# Fitting a nanobody to haloacid dehalogenase

How can a binder grip a surface that mixes opposite charges with oily side chains? This site on haloacid dehalogenase offers arginines, acidic residues, methionines and aromatic rings, and burying a charge without a partner is costly. Every structure and binding effect described here is computed, not measured.

Target: MSSPLCLLFDSDGTLVDSEILLAQVMAEVLPSFGLPFTAEQYMEEFRGVRFLTIVLTLEERHDALDDERRQHLEQQMRRRMEERMREELQAIAGMAEALDVLGVHPKAVVSNGPERKIRCAMESTGLGRHFGDNLFSAYSLGVWKPDPALYLIAAESMGHAPEHCVVIDDAAVGVAAGLEAGMQVIHLNHFPDTEMTPEGAIAIHHASELPAAIARLAQGSPVTA

Starting nanobody: EVQLVESGGGLVQPGGSLRLSCTTSTSISLLDFVGWYRQAPGKQRELVASIDYDGETEYADSMKGRFTISRDNARNTVFLEMNNLTTEDTAVYYCNANRDIYSKSADFYWGQGTQVTVSS

Numbering runs sequentially along each chain, without an antibody scheme. All replacements are in the binder, whose binding loops are CDR1, CDR2 and CDR3. Each round modifies the running best, initially the starting nanobody, and only improvements carry forward.

## Round 1

Q: What follows from Lys104Tyr and Asp107Gln in CDR3?

A: Predicted binding is about unchanged. Position 104 trades its salt bridge to target Asp170 for a hydrogen bond, adding packing against target Asp12 and Glu19. Position 107 still touches target Arg50 but loses their salt bridge. New packing may offset the lost charge pairs.

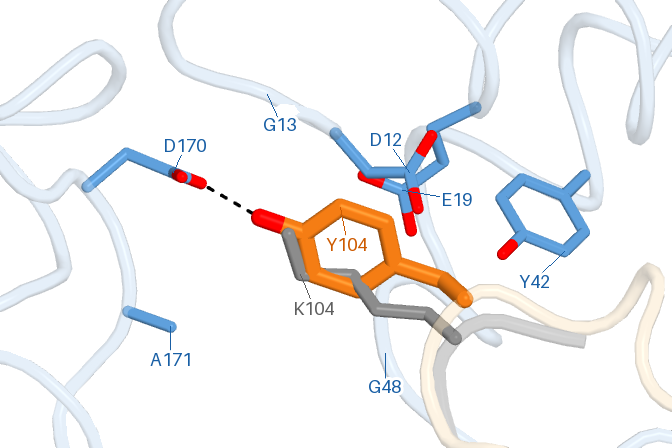
Lys104Tyr near target Asp12, Glu19 and Asp170, with the old side chain gray, the new orange and target residues blue. Throughout, dashed lines are the polar contacts of just the one model drawn; a bond that most other predictions lack is treated as absent in the text.

## Round 2

Q: How do Asp32Val in CDR1 and Asp54Gly in CDR2 fare?

A: The modelled interface holds level. Salt bridges to target Arg78 and Arg116 disappear, so neither seems essential. Binder Val32 still rests against that Arg78, now joined by binder Ile101.

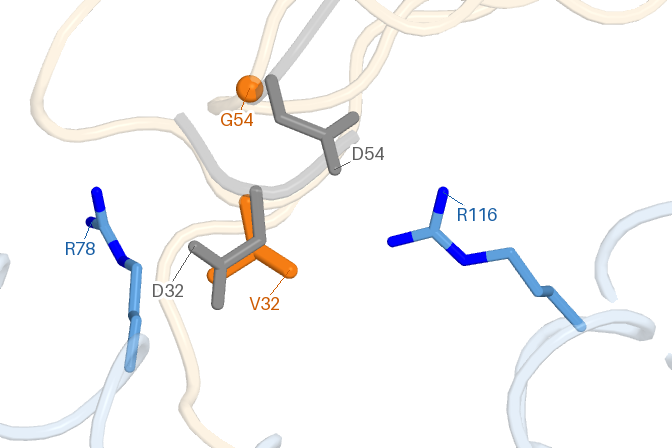
Asp32Val and Asp54Gly with target Arg78 and Arg116.

## Round 3

Q: What about Asp54Glu in CDR2 with Asn98Ile in CDR3?

A: They make little predicted difference. Binder Glu54 loses the bridge to target Arg116 and stays near the like-charged target Glu82. Binder Ile98 keeps the packing against target Tyr139 without the hydrogen bond.

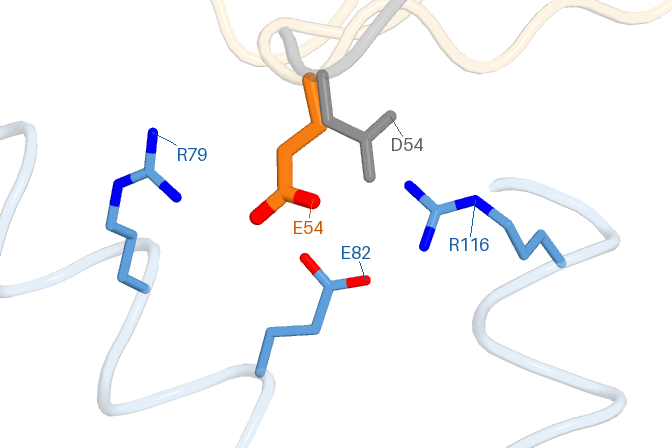
Asp54Glu with target Arg79, Glu82 and Arg116.

## Round 4

Q: What do Ser29Leu in CDR1 and Ala106Pro in CDR3 do?

A: The modelled interface improves, and both carry forward. Position 29 keeps its backbone hydrogen bond to target Arg78, position 106 still lacks a steady contact, and binder Leu30 gains packing against target Glu74. These contacts explain little, though proline may stiffen the loop.

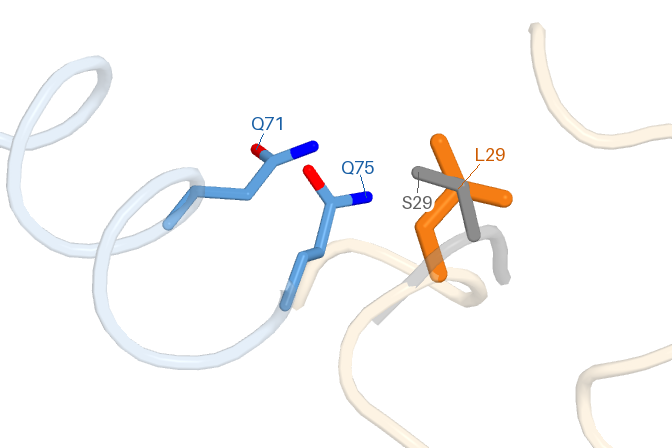
Ser29Leu with target Gln71 and Gln75.

## Round 5

Q: What happens with Tyr53Trp in CDR2 and Tyr102Phe in CDR3?

A: This is a better predicted binder and becomes the running best. Position 53 gives up a hydrogen bond to target Glu82 and lies against target Arg79 as well as Arg78. Ring 102 leaves target Glu82, Met85 and Lys117 for Leu22, Phe51, Met77 and Arg78, keeping Met81. Losing the hydroxyl plausibly suits this largely oily pocket, but neither replacement is tested alone.

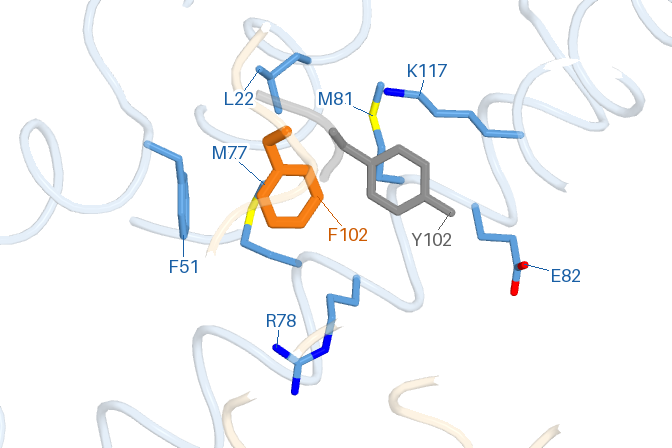
Tyr102Phe with target Leu22, Phe51, Met77, Arg78 and Met81.

## Round 6

Q: How does CDR3 take Ser103Ile and Phe108Trp?

A: The modelled interaction gets weaker. Isoleucine still touches target Arg50 but cannot supply serine's hydrogen bond to the target Phe51 backbone, and binder Ser105 loses its backbone bond to that arginine. Either ring at 108 meets target Trp144, so the lost bonds may matter, though extra bulk could too.

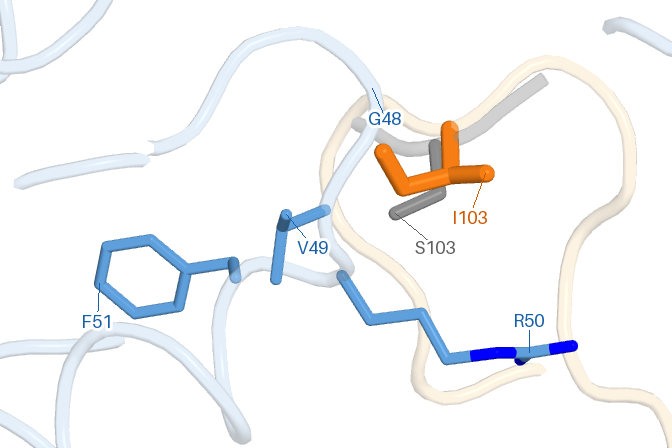
Ser103Ile with target Val49, Arg50 and Phe51.

## Round 7

Q: What comes of Leu30Gly in CDR1 and Ile101Leu in CDR3?

A: The design is comparable by the score. Position 30 exchanges packing against target Gln71 for a backbone bond to target Arg78. Position 101 exchanges its backbone bond to target Lys117 for contact with target Pro114. Binder Ser103 also loses its bond to target Phe51, suggesting that bond is dispensable.

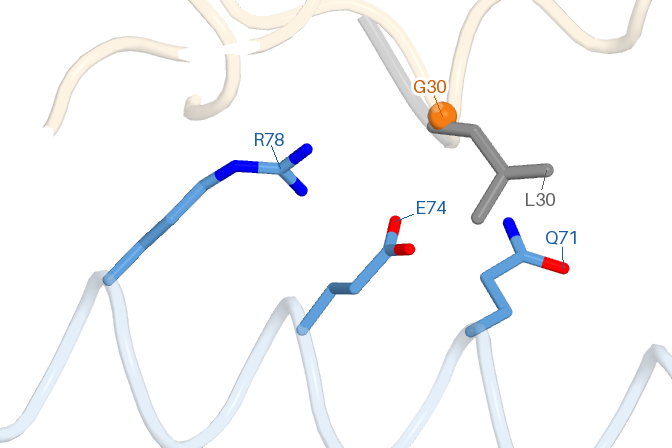
Leu30Gly with target Gln71, Glu74 and Arg78.

## Round 8

Q: Where do Trp53Gln in CDR2 and Ile101Trp in CDR3 lead?

A: The result is a far poorer predicted binder. Binder Gln53 retains target Arg78 but loses Arg79. Binder Trp101 adds packing against target Arg78, Glu82, Met85 and Lys117, while binder Leu29, Asp100 and Ser103 lose contacts. The large ring may displace its neighbours, or removing the other tryptophan may be the cost.

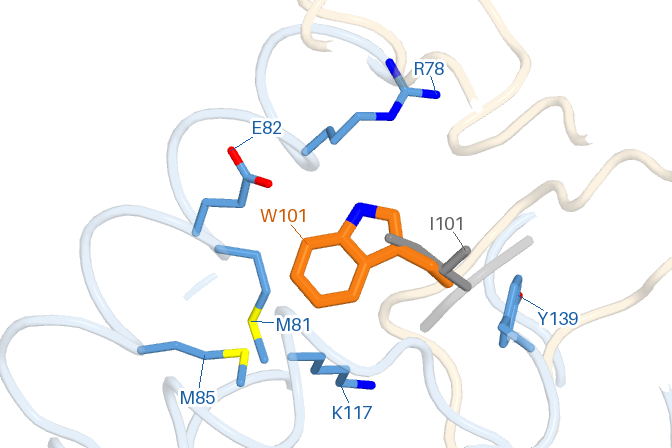
Ile101Trp with target Arg78, Glu82, Met85 and Lys117.

## Round 9

Q: What is the effect of Ser105Ile and Phe108Leu in CDR3?

A: The modelled interaction gets stronger, so both stay. Binder Ile105 keeps the backbone bond to target Arg50 and adds packing against it and target Val173. Binder Leu108 meets target Trp144, as phenylalanine does. Either added nonpolar contact or an easier fit beside the tryptophan could be responsible.

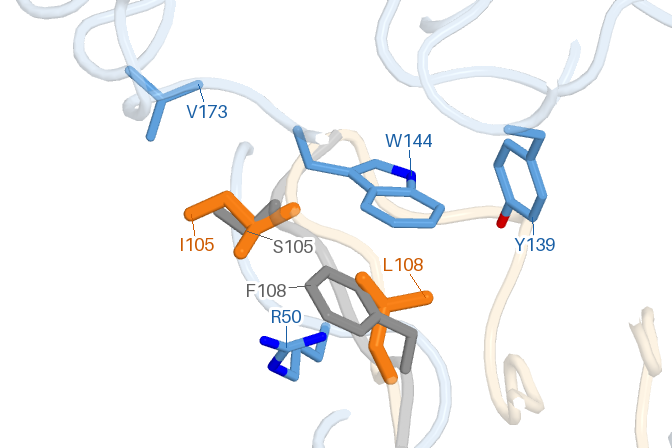
Ser105Ile and Phe108Leu with target Arg50, Trp144 and Val173.

## Round 10

Q: And Leu31Trp in CDR1 with Leu108Ile in CDR3?

A: Predicted binding stays much the same. Either residue at 31 only grazes target Arg78, and isoleucine at 108 preserves leucine's contact with target Trp144, as their similar chemistry would suggest.

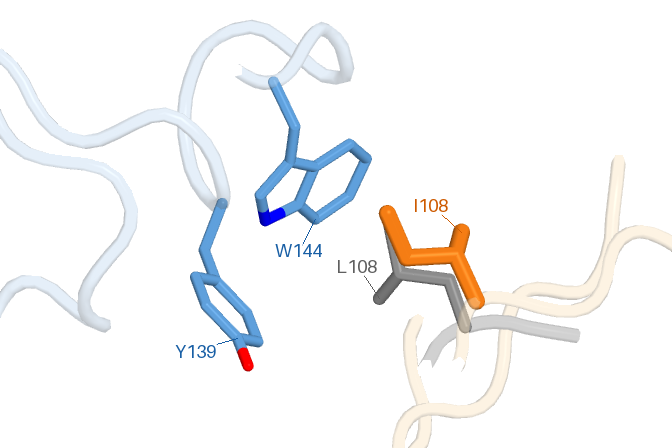
Leu108Ile with target Tyr139 and Trp144.

## Round 11

Q: How do Phe102Trp and Pro106His in CDR3 fare?

A: The modelled interface deteriorates. Binder Trp102 leaves the pocket for target Met81, Glu82, Met85 and Lys117, tyrosine's former partners, perhaps because it is too large. Binder His106 keeps target Asn112 and hydrogen-bonds to target Tyr139, but loses proline's contacts with target Arg50 and Trp144. Either replacement could be at fault.

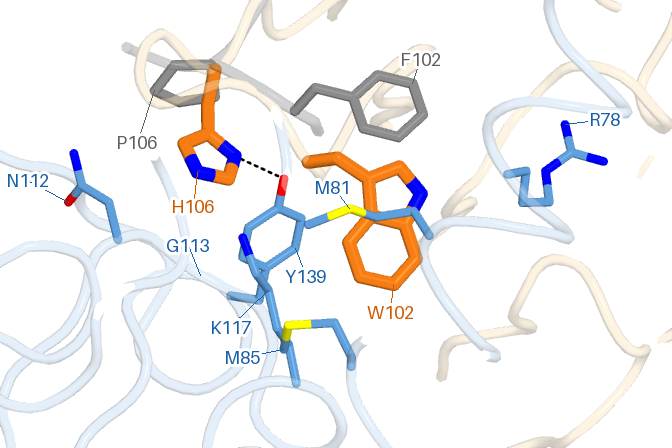
Phe102Trp and Pro106His with target Met81, Met85, Asn112 and Tyr139.

## Round 12

Q: What follows from Leu30Ser in CDR1 and Glu56Tyr in CDR2?

A: Together they are expected neither to help nor to hurt. Position 30 releases target Gln71 but keeps its backbone bond to target Arg78. At 56, packing against target Arg116 replaces a salt bridge; aromatic rings can also partner arginine.

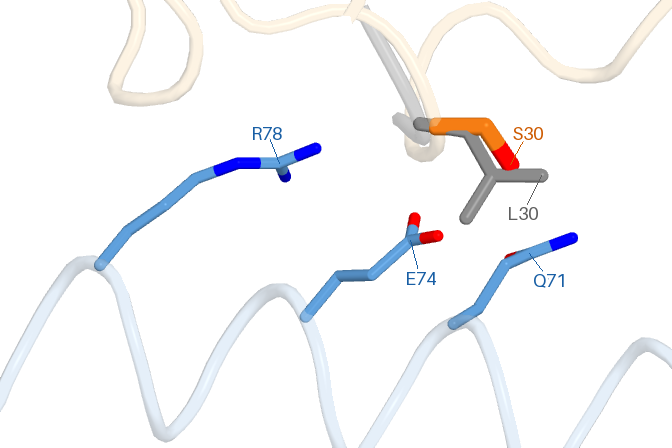
Leu30Ser with target Gln71, Glu74 and Arg78.

## Round 13

Q: What about Asp54Ser in CDR2 with Ile105Ala in CDR3?

A: The modelled interaction is about as strong. Binder Ser54 sheds both attraction to target Arg116 and likely repulsion from target Glu82. Binder Ala105 loses packing against target Arg50 and Val173 but keeps the backbone bond, hinting that this packing is not what drives round 9.

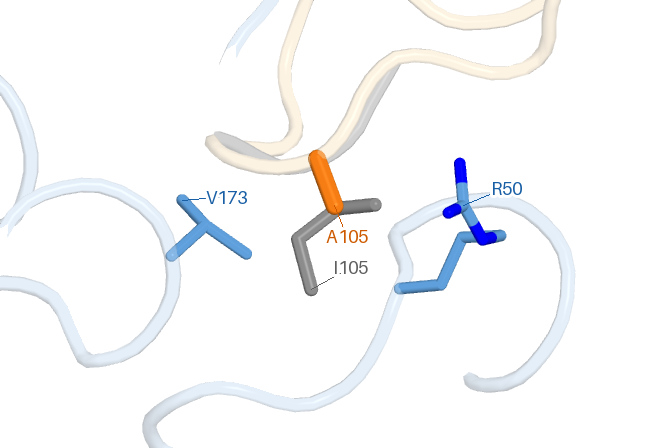
Ile105Ala with target Arg50 and Val173.

## Round 14

Q: What do Leu29Ile in CDR1 and Asp107Ser in CDR3 do?

A: They give a similar predicted binder. Position 29 still touches target Gln71 but loses backbone bonds to target Gln75 and Arg78. Binder Ser107 hydrogen-bonds to target Arg50, which the aspartate only brushes, possibly compensating.

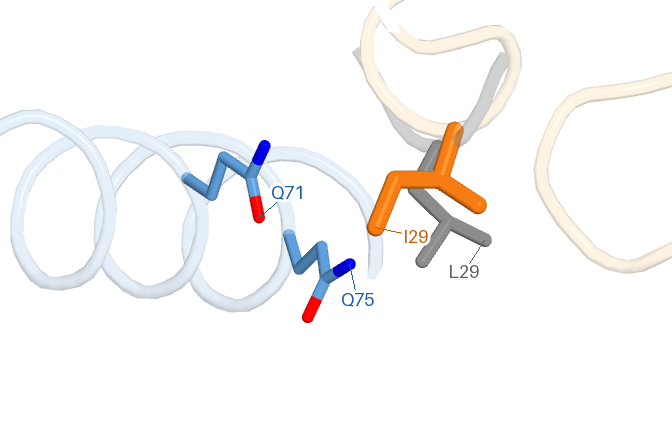
Leu29Ile with target Gln71 and Gln75.

## Round 15

Q: What happens with Trp53Tyr in CDR2 and Lys104Asp in CDR3?

A: The pair is expected to hurt. Binder Lys104 forms salt bridges with target Asp10 and Asp170; aspartate loses both and puts negative charge beside the latter. Repulsion is a plausible cause, although position 53 also trades target Arg79 packing for a hydrogen bond to target Glu82.

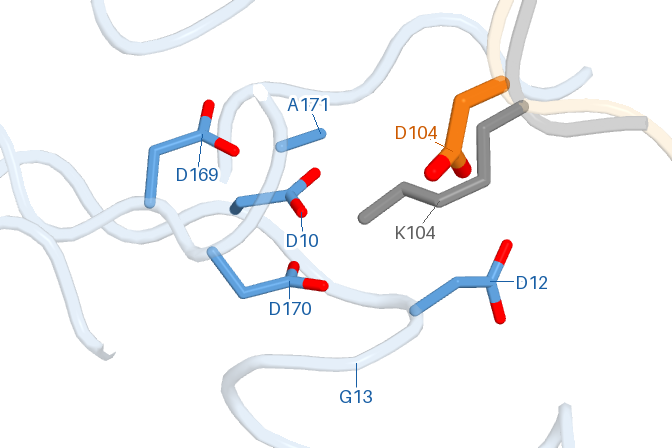
Lys104Asp with target Asp10, Asp12 and Asp170.

## Round 16

Q: What comes of Phe33Tyr in CDR1 and Ile105Leu in CDR3?

A: The design is roughly level by the score. Either ring at 33 lies against target Tyr139. Binder Leu105 stops packing against target Arg50 but retains the backbone bond to it and the contact with target Val173.

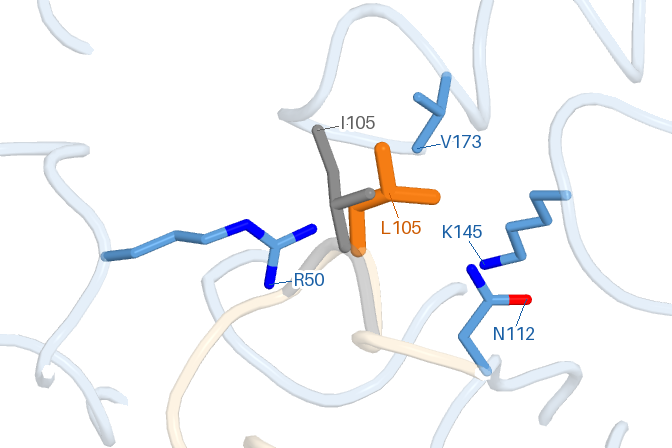
Ile105Leu with target Arg50 and Val173.

## What this target wants

The overall best comes from round 9 and is a far better predicted binder than the start. It carries Ser29Leu, Tyr53Trp, Tyr102Phe, Ser105Ile, Ala106Pro and Phe108Leu.

Final nanobody: EVQLVESGGGLVQPGGSLRLSCTTSTSILLLDFVGWYRQAPGKQRELVASIDWDGETEYADSMKGRFTISRDNARNTVFLEMNNLTTEDTAVYYCNANRDIFSKIPDLYWGQGTQVTVSS

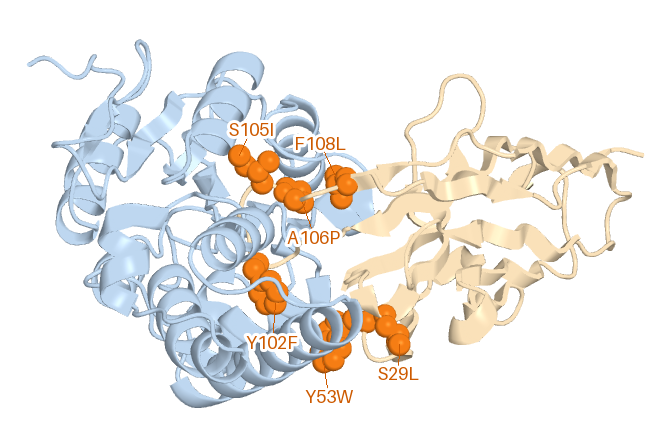
The final complex, with the target pale blue, the binder pale orange and replaced side chains as orange spheres.

CDR3 carries much of the modelled interface. Because replacements come in pairs, individual preferences remain inferences. The predictions favor phenylalanine at binder position 102, in the pocket lined by target Leu22, Phe51, Met77 and Met81, and tryptophan at 53, across target Arg78 and Arg79. They also favor proline at 106 and a branched aliphatic residue at 108, both against target Trp144, with leucine or isoleucine at 29.

Lysine at binder position 104 suits the target's aspartates, although tyrosine is tolerated in the starting design. Serine suits 103, while 105 accepts several nonpolar side chains. Binder positions 30, 31, 54, 56 and 107 appear permissive. Framework residues Tyr37, Leu47 and Trp110 also touch the target but remain untested.

The predictions disfavor designs with an acid at 104, a smaller residue at 53, isoleucine at 103, histidine at 106, or tryptophan at 101, 102 or 108. Within CDR3, they favor fit over bulk.